# Recognition of a Bacillaceae SCP2 domain by a helical minibinder

The surface covered by this binder is largely helical, a stretch of leucine side chains interspersed with charged and polar groups. It belongs to an SCP2 sterol-binding domain-containing protein from Bacillaceae, and the 93-residue minibinder meets it chiefly through helices 1 and 4. All structures and effects on binding described here come from computational prediction, not from experiment.

Target sequence: MMNKAVNSFLMAVKEQGQLQPLLESADLRLSLITEEQTIQLVFKNGVASVTYGTEIEPTMYSICGDADDITRLLRGSERLRTLQKGGFLKVSAPLRMALLLESIFYLAKPDRALVS

Starting binder: GVSIDDIVDAFKIEMEALEELGVPPEEVGEVLAEAFLEEPPPSIKKIFDRFKELVRKKFPNDPEKVKEAEEVVEVYELRAMVLEAMMKAQANQ

Predicted starting complex, target first:
């Protein structure tokens, strides 16, 4: 479930050139942490990618929560700030970075093309 | 597609973030209202430069607060630019 949401998010970001100003501003590595796994999203040079397993590097920025809540975030069905304020996600990032990530996750909308 | 509701939601989110930092929503609203009435309409950059000016006037003796609030304004300027680009792409279809 979570891995499918990651791939859909990355595809949506790649296919939407209009998101470039946000992606180019990010320039960061983010850990998404659940009880089952940790993955890293890498935003560099306007490109978003994912790292699994043995290539996980230490990061200062992370979002912790269960897989369902991180899936909601990646699908853009809930805002990062809403999930954080509701206690569903713990965000370890400066305010500017959290808001930038919120904009990226919320506007990517990988499911929008499938729902009118 | 970008809807009017998406645009309204974006401004609501910005006002909430600035209010959390101590910028009154009525002052943010005045900047937007004046921009709406201008001919020609101001650019997104001009509108958000006015938000930065508002922040500087609001917290004249608190440079750390000003820096934090200006960073919030800058993120929402980027968001506004993205929304404009999405609207233009939709209009060209």
């Amino acid at each position: 479930m979570m891995n499918k949401a990651v791939n859909s998010f990355l595809m949506a970001v790649k296919e939407q050139g209009q998101l470039q100003p946000l992606l180019e501003s990010a320039d960061l590595r983010l850990s998404l942490i659940t009880e089952e796994q940790t993955i890293q999203l890498v935003f560099k040079n306007g490109v978003a990618s994912v790292t699994y397993g043995t290539e996980i590097e230490p990061t200062m920025y992370s979002i912790c929560g269960d897989a369902d809540d991180i899936t909601r975030l990646l699908r853009g069905s809930e805002r990062l700030r809403t999930l954080q304020k509701g206690g569903f996600l713990k965000v370890s990032a400066p305010l500017r970075m959290a808001l930038l990530l919120e904009s990226i996750f919320y506007l990517a909308k990988p499911d929008r093309a499938l729902v009118s | 597609g970008v809807s009017i509701d998406d645009i309204v939601d974006a401004f609501k989110i910005e006002m909430e973030a600035l209010e959390e930092l101590g910028v009154p929503p009525e002052e943010v609203g005045e900047v937007l209202a004046e921009a709406f009435l201008e001919e020609p309409p101001p650019s997104i950059k001009k509108i958000f430069d006015r938000f930065k000016e508002l922040v500087r006037k609001k917290f004249p003796n608190d440079p750390e607060k000003v820096k934090e609030a200006e960073e919030v304004v800058e993120v929402y300027e980027l968001r506004a630019m993205v929304l404009e680009a999405m609207m233009k792409a939709q209009a060209n279809q």

Each mutant is made from, and compared with, the template, meaning the best design up to that point.

## Helix 1 and the length of helix 4

The first mutant changes isoleucine 13 to lysine in helix 1 and glutamate 77 to glutamine in helix 4. The predicted verdict is a gain. Lys13 rests against target Arg79, as isoleucine does, and position 77 has no lasting contact in either form. The binder's own Arg79, however, now forms a salt bridge with target Glu102 and lies against target Ser103, hydrogen-bonding to it. These links may account for the gain, though neither change can be credited alone. Both enter the template.

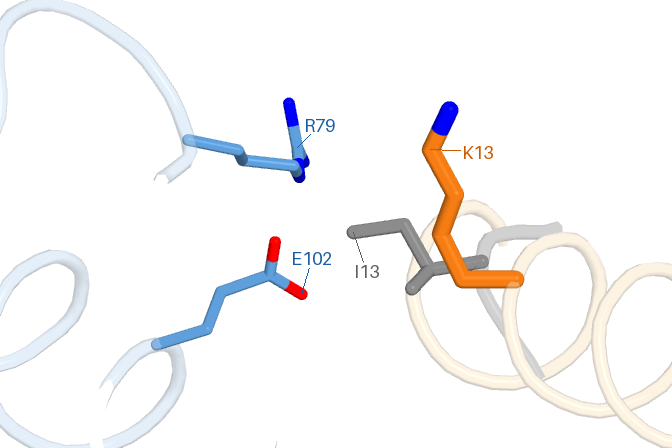
Isoleucine 13 to lysine near target Arg79 and Glu102, with the old side chain gray, the new one orange and target residues blue. Only one of the repeated predictions is pictured each time, with dashes for its possible hydrogen bonds; the description keeps to bonds found in a majority of the models.

The binder bearing glutamate 71 to histidine and valine 75 to tyrosine, both in helix 4, is predicted to hold the target far less well than the template. In the template, Glu71 lies against target Arg96, and Val75 against target Leu99 and Leu100. The mutant yields no reliable bound arrangement, so lost charge pairing and crowding by the tyrosine ring remain only possibilities.

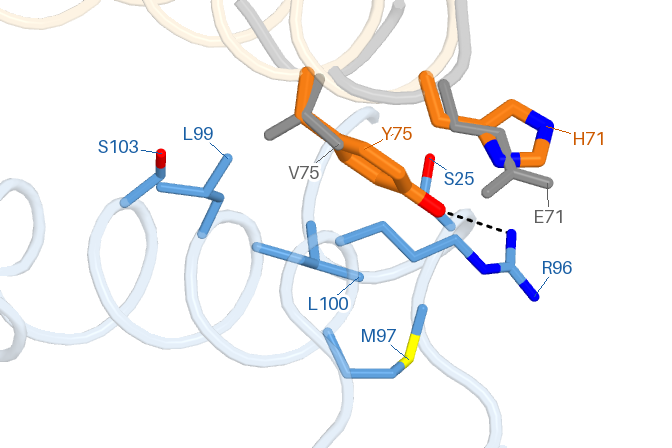
Valine 75 to tyrosine and glutamate 71 to histidine, with target Arg96, Leu99 and Leu100.

In the model, aspartate 9 to glutamine with leucine 78 to histidine probably impairs recognition. On helix 1, Gln9 gives up the aspartate's salt bridge to target Arg79. On helix 4, His78 keeps the leucine's contacts with target Pro21 and Leu22 and adds a hydrogen bond to Ser25, while binder Met81 also reaches Pro21. The additions apparently do not repay the lost ion pair, the greater polarity at 78, or both.

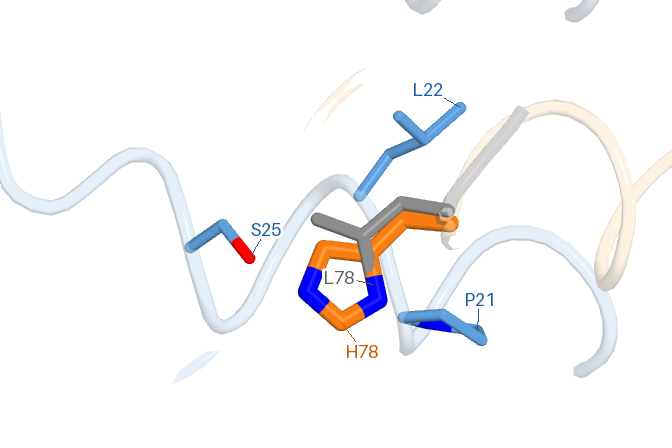
Leucine 78 to histidine beside target Pro21, Leu22 and Ser25.

Changing tyrosine 76 to phenylalanine and methionine 86 to threonine, both in helix 4, is likely to be highly detrimental to binding. Phe76 no longer stays against target Leu99. Met86 spans target Gln18, Leu19 and Leu107, whereas the shorter threonine only grazes Gln18, and binder Val82 also loses Leu107. Reduced nonpolar burial at either site could explain the result.

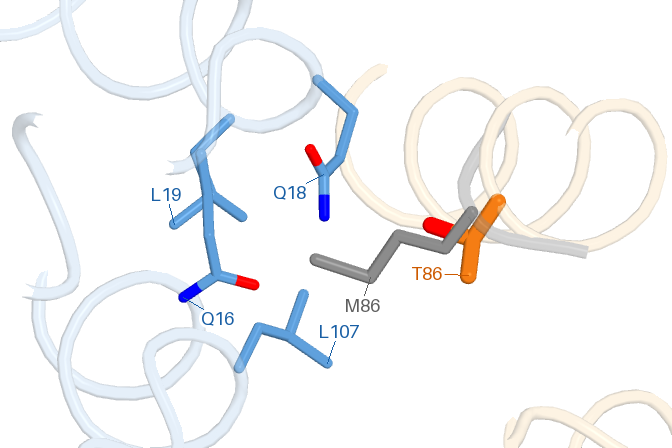
Methionine 86 to threonine, with target Gln16, Gln18, Leu19 and Leu107.

Valine 72 to alanine with valine 82 to asparagine makes the binder much weaker in the prediction. In the template, these helix 4 valines cover separate patches of the target: Val72 meets Leu95 and Leu99, while Val82 sits among Gln18, Leu19, Pro21, Leu22 and Leu107. The mutant cannot be placed on the target with confidence. Shrinking one valine and making the other polar plausibly undermines both patches.

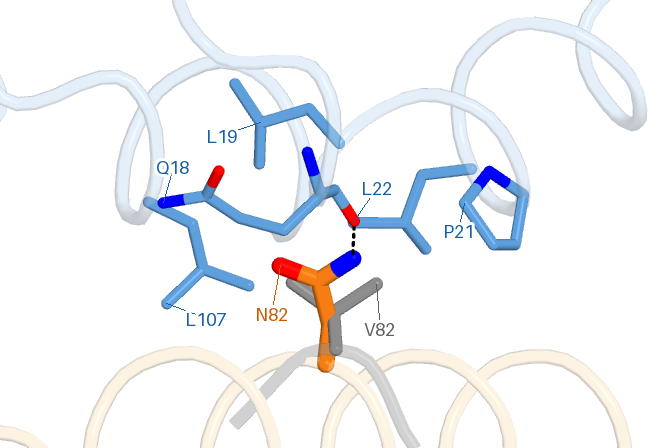
Valine 82 to asparagine among target Gln18, Leu19, Pro21, Leu22 and Leu107.

## Around target Arg79, Arg96 and Leu99

For tyrosine 76 to aspartate with arginine 79 to glutamine, in helix 4, the computed verdict is a loss. Asp76 scarcely reaches target Leu99, which the tyrosine ring covers. Gln79 keeps its hold on target Ser103 and hydrogen-bonds to target Arg79, but cannot form the salt bridge with Glu102. Binder Val75 gains target Arg96 as Val82 loses Gln18. The new hydrogen bond seems a poor exchange for a ring contact and an ion pair.

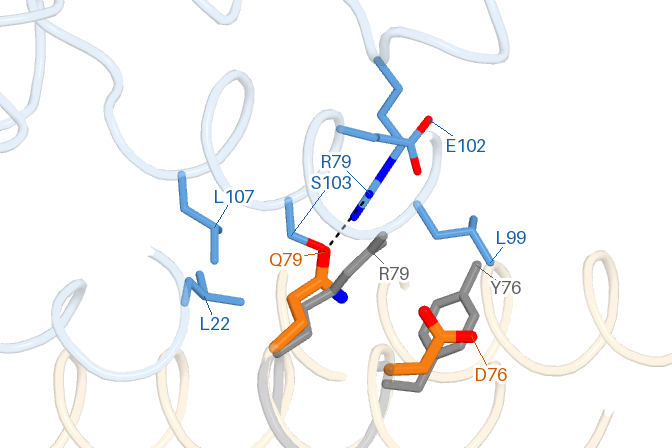
Arginine 79 to glutamine and tyrosine 76 to aspartate, with target Arg79, Leu99, Glu102 and Ser103.

With glutamate 71 to lysine alone, the binder is expected to adhere far less well than the template. Lysine still lies against target Arg96, but now brings a positive charge to a positive partner. Farther along helix 4, Val82 loses target Leu107. An acid probably suits this position through electrostatic attraction, which the earlier histidine would also have given up.

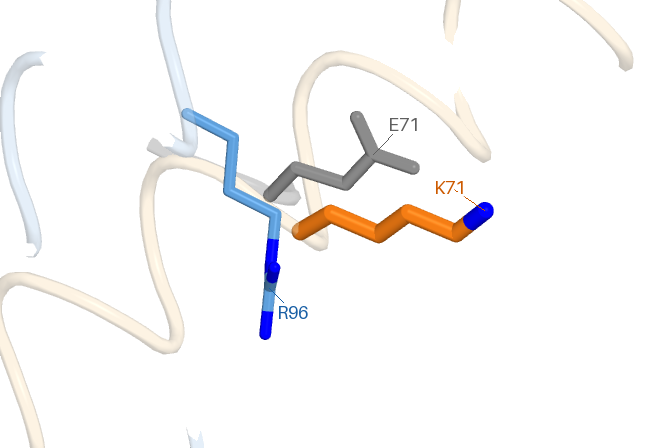
Glutamate 71 to lysine beside target Arg96.

The model suggests that valine 72 to leucine with alanine 89 to arginine impairs recognition. Leu72 keeps target Leu95 but trades Leu99 for Arg96. Near the end of helix 4, Arg89 only brushes target Gln16 and Gln18, adding little to the alanine's faint contact with Gln18. The longer leucine may fit the valine's place poorly, although the arginine could share the blame.

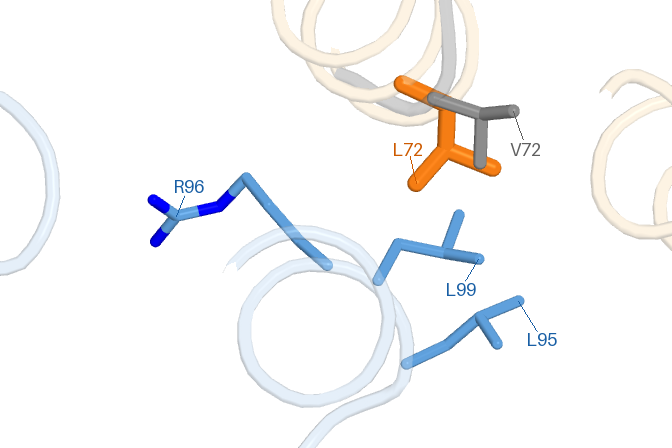
Valine 72 to leucine, with target Leu95, Arg96 and Leu99.

Lysine 13 to threonine with glutamate 14 to leucine, both in helix 1, is likely to benefit binding. Thr13 stays against target Arg79, and neither residue at 14 holds a steady contact, so the contacts do not explain the gain. Removing a positive charge beside the arginine may help, but the template already tolerates lysine there. Both changes are carried forward.

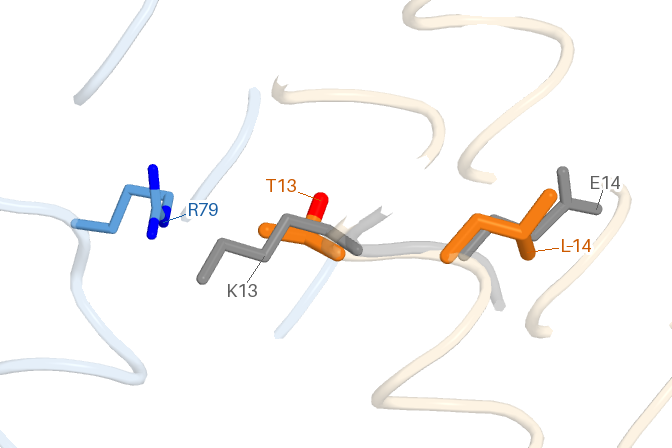
Lysine 13 to threonine and glutamate 14 to leucine, with target Arg79.

## The ion pairs and the patch at target Leu22

Glutamate 20 to alanine with arginine 79 to leucine makes predicted binding much poorer. On helix 1, alanine abandons the salt bridges to target Arg81 and Lys85, although binder Glu16 picks up Lys85. On helix 4, Leu79 reaches target Leu107 but forfeits the Glu102 salt bridge and the hydrogen bonds to Ser103 and the Leu99 backbone. Binder Leu78 also loses target Pro21 and Leu22, and Val82 loses Leu19. Nonpolar side chains appear unable to replace these polar links.

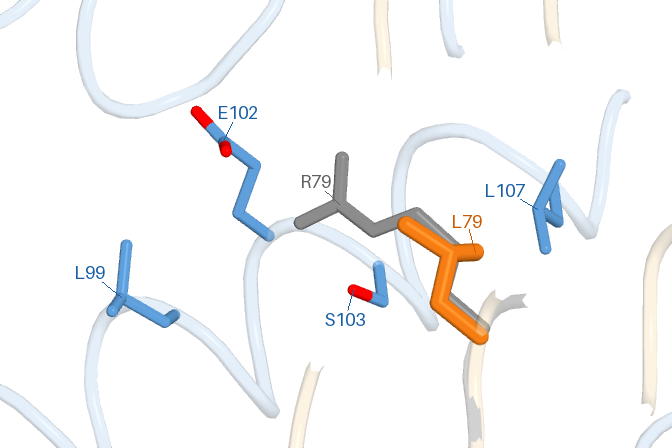
Arginine 79 to leucine, with target Leu99, Glu102, Ser103 and Leu107.

The next mutant takes glutamate 68 to proline and arginine 79 to serine, and the modelled verdict is a large loss. Pro68 drops a marginal contact with target Leu95 and may disturb helix 4. Ser79 retains only the hydrogen bond to target Ser103. Binder Leu78 leaves target Pro21 and Leu22, and Met86 leaves Leu19. New contacts from helix 1, including salt bridges from Asp6 to target Lys109 and Glu16 to target Lys85, evidently do not compensate.

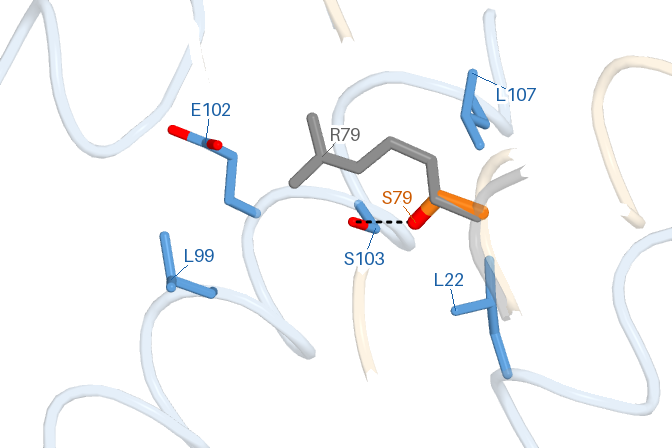
Arginine 79 to serine, with target Leu99, Glu102 and Ser103.

A binder carrying leucine 78 to phenylalanine and valine 82 to leucine is predicted to grip far less well than the template. Phe78 loses target Pro21 and only skims Leu22 and Ser25, while Leu82 keeps just Gln18 and Leu107. Binder Ala85 loses target Gln18 and Met86 loses Leu19 and Leu107, though Glu16 again pairs with Lys85. Larger side chains giving less contact suggest that the added bulk props helix 4 away from the surface.

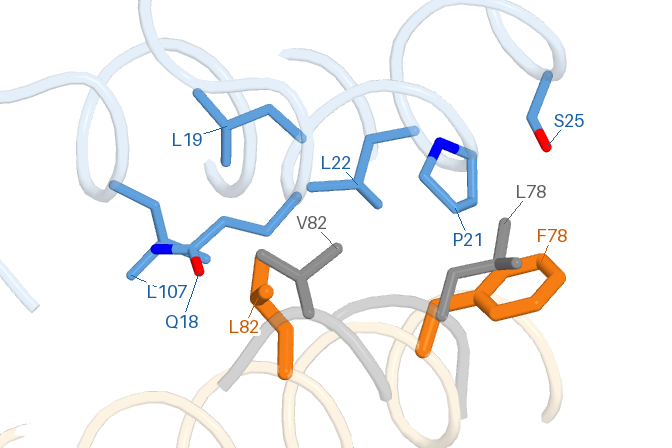
Valine 82 to leucine and leucine 78 to phenylalanine, with target Gln18, Leu19, Pro21, Leu22 and Leu107.

According to the model, glutamate 20 to arginine probably impairs recognition severely. The salt bridges from helix 1 to target Arg81 and Lys85 give way to a positive charge close to Arg81, and binder Leu21 loses target Leu95. Because this change stands alone, it supports what the alanine mutant only suggests: this basic patch favors an acidic partner.

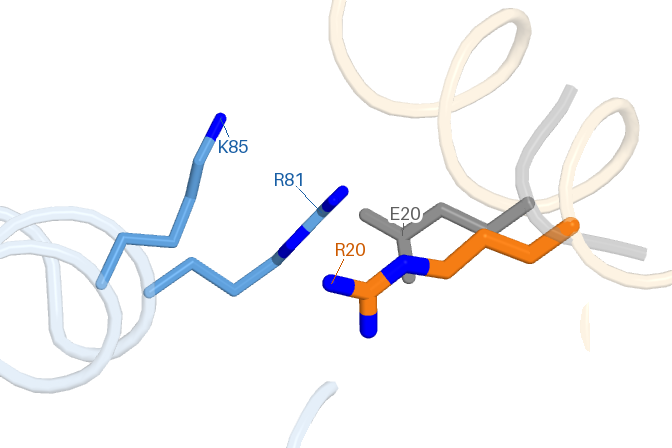
Glutamate 20 to arginine, facing target Arg81 and Lys85.

## The binder's C-terminal end and the leucine patches

Glutamine 93 to histidine is likely to be about neutral for binding. Either side chain, in the binder's terminal loop, makes only glancing contact with target Ser116. So peripheral a position presumably has little to gain or lose, and the template keeps glutamine.

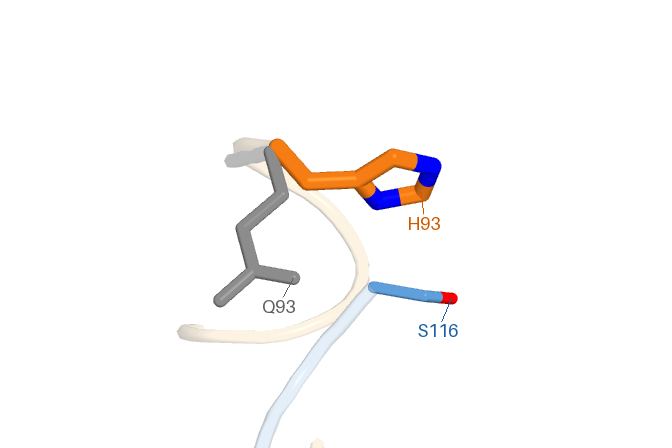
Glutamine 93 to histidine near target Ser116.

Valine 72 to tyrosine makes the modelled binder attach much more weakly. The ring retains target Leu95 and Leu99 and adds Arg96, but binder Leu21 loses Leu95 and binder Leu78 loses target Leu22. The tyrosine seems to win local contact by displacing other parts of the interface. Together with the alanine and leucine mutants, this points to a site sized for valine.

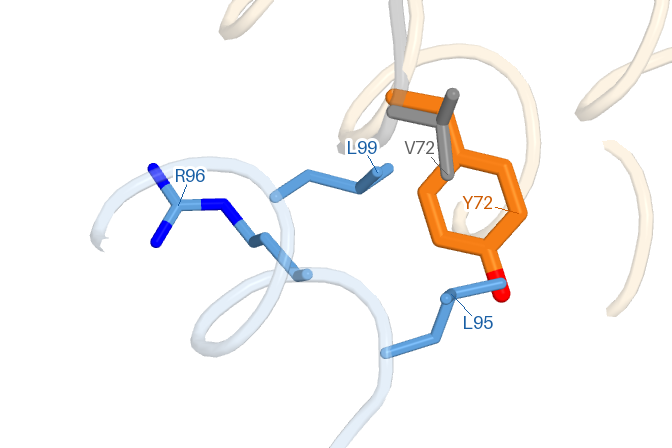
Valine 72 to tyrosine, with target Leu95, Arg96 and Leu99.

For valine 75 to serine, the predicted verdict is a large loss. Serine still meets target Leu99 but not Leu100. Binder Arg79 draws against target Glu102, yet binder Leu21, Leu78 and Val82 lose target Leu95, Pro21 and Gln18, respectively. Considered alongside the earlier tyrosine, this suggests that a compact nonpolar side chain here helps seat helix 4.

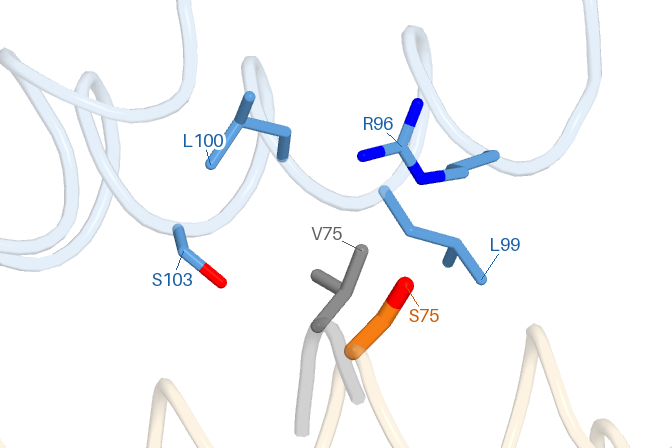
Valine 75 to serine, with target Arg96, Leu99, Leu100 and Ser103.

The binder bearing alanine 89 to serine is expected to hold the target about as well as the template. Both residues only graze target Gln18, so the added hydroxyl, near the end of helix 4, probably has little effect at this margin. Alanine stays in the template.

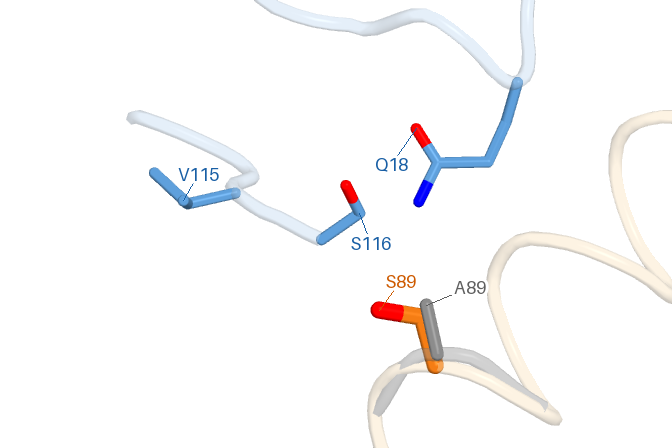
Alanine 89 to serine, with target Gln18, Val115 and Ser116.

In the model, alanine 17 to valine probably enhances recognition. From helix 1, alanine hardly reaches target Leu99, whereas valine sits against it. The extra methyl groups likely fill spare room beside a leucine that binder Val72, Val75 and Tyr76 already contact. The change joins the template.

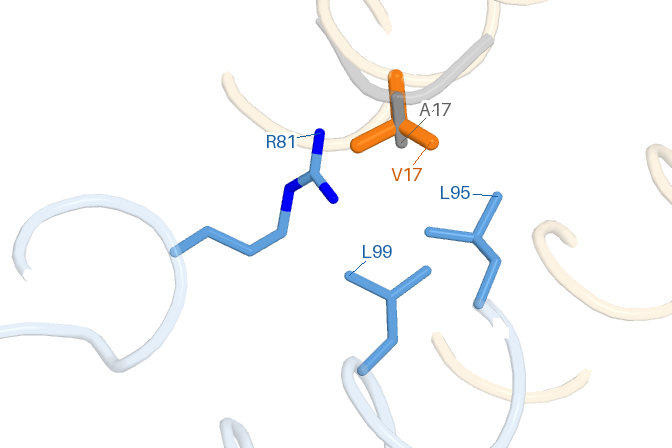
Alanine 17 to valine, with target Arg81, Leu95 and Leu99.

Valine 82 to leucine with methionine 86 to serine is likely to be strongly detrimental to binding. Leu82 keeps target Gln18 and Leu22 but loses Leu19, Pro21 and Leu107. Ser86 exchanges all of the methionine's partners for target Leu114, and binder Ala85 loses Gln18. As in earlier mutants at these helix 4 positions, the fit around target Leu19 and Leu107 appears disrupted, though the two effects cannot be separated.

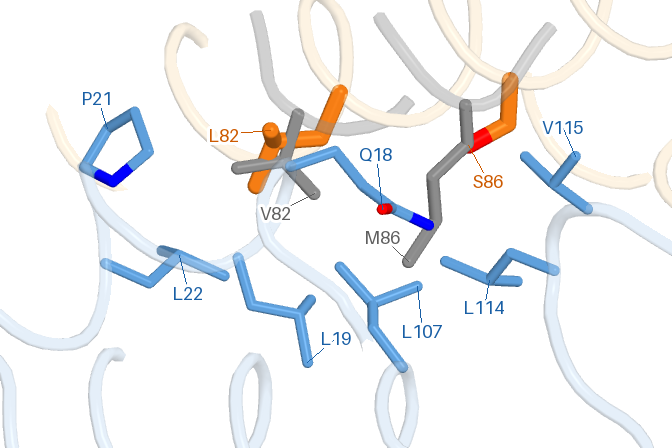
Valine 82 to leucine and methionine 86 to serine, with target Gln18, Leu19, Leu22, Leu107 and Leu114.

## What this surface asks of a binder

The best design carries isoleucine 13 to threonine, glutamate 14 to leucine, alanine 17 to valine and glutamate 77 to glutamine. It is predicted to bind far better than the starting binder, with a confidently modelled interface.

Final binder: GVSIDDIVDAFKTLMEVLEELGVPPEEVGEVLAEAFLEEPPPSIKKIFDRFKELVRKKFPNDPEKVKEAEEVVEVYQLRAMVLEAMMKAQANQ

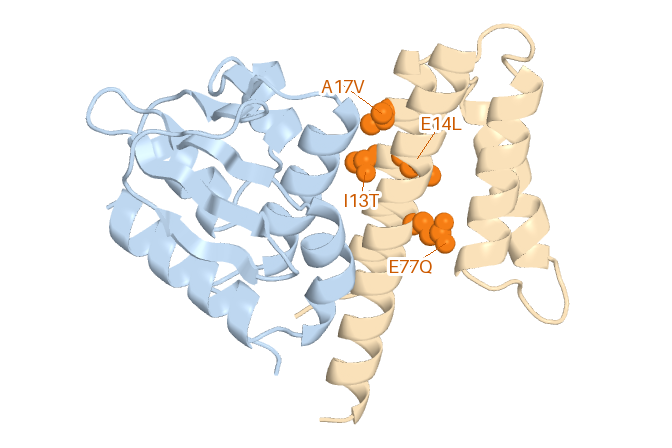
The whole final complex, with the target pale blue, the binder pale orange and side chains that differ from the start as orange spheres.

The predictions favor closely fitted nonpolar side chains on two patches. Around target Leu95, Leu99 and Leu100, they prefer valine at binder positions 17, 72 and 75, accompanied by Leu21 and Tyr76. Around target Gln18, Leu19, Pro21, Leu22 and Leu107, they favor binder Leu78, a compact Val82 and a long, flexible Met86, with Leu83 and Ala85 completing the contact.

They also favor complementary charges: binder Glu20 opposite target Arg81 and Lys85, Glu71 beside target Arg96, Asp9 at target Arg79, and the binder's Arg79 reaching target Glu102 and Ser103. The evidence is most direct at positions 17, 20, 71, 72 and 75, each changed alone, while the other tested interface preferences rest on paired changes.

The predictions argue against positive charge at 20 or 71, added bulk at 72, 78 or 82, and small polar residues at 75 or 86. Modest changes at the peripheral positions 89 and 93 are tolerated, but bring no expected gain in binding.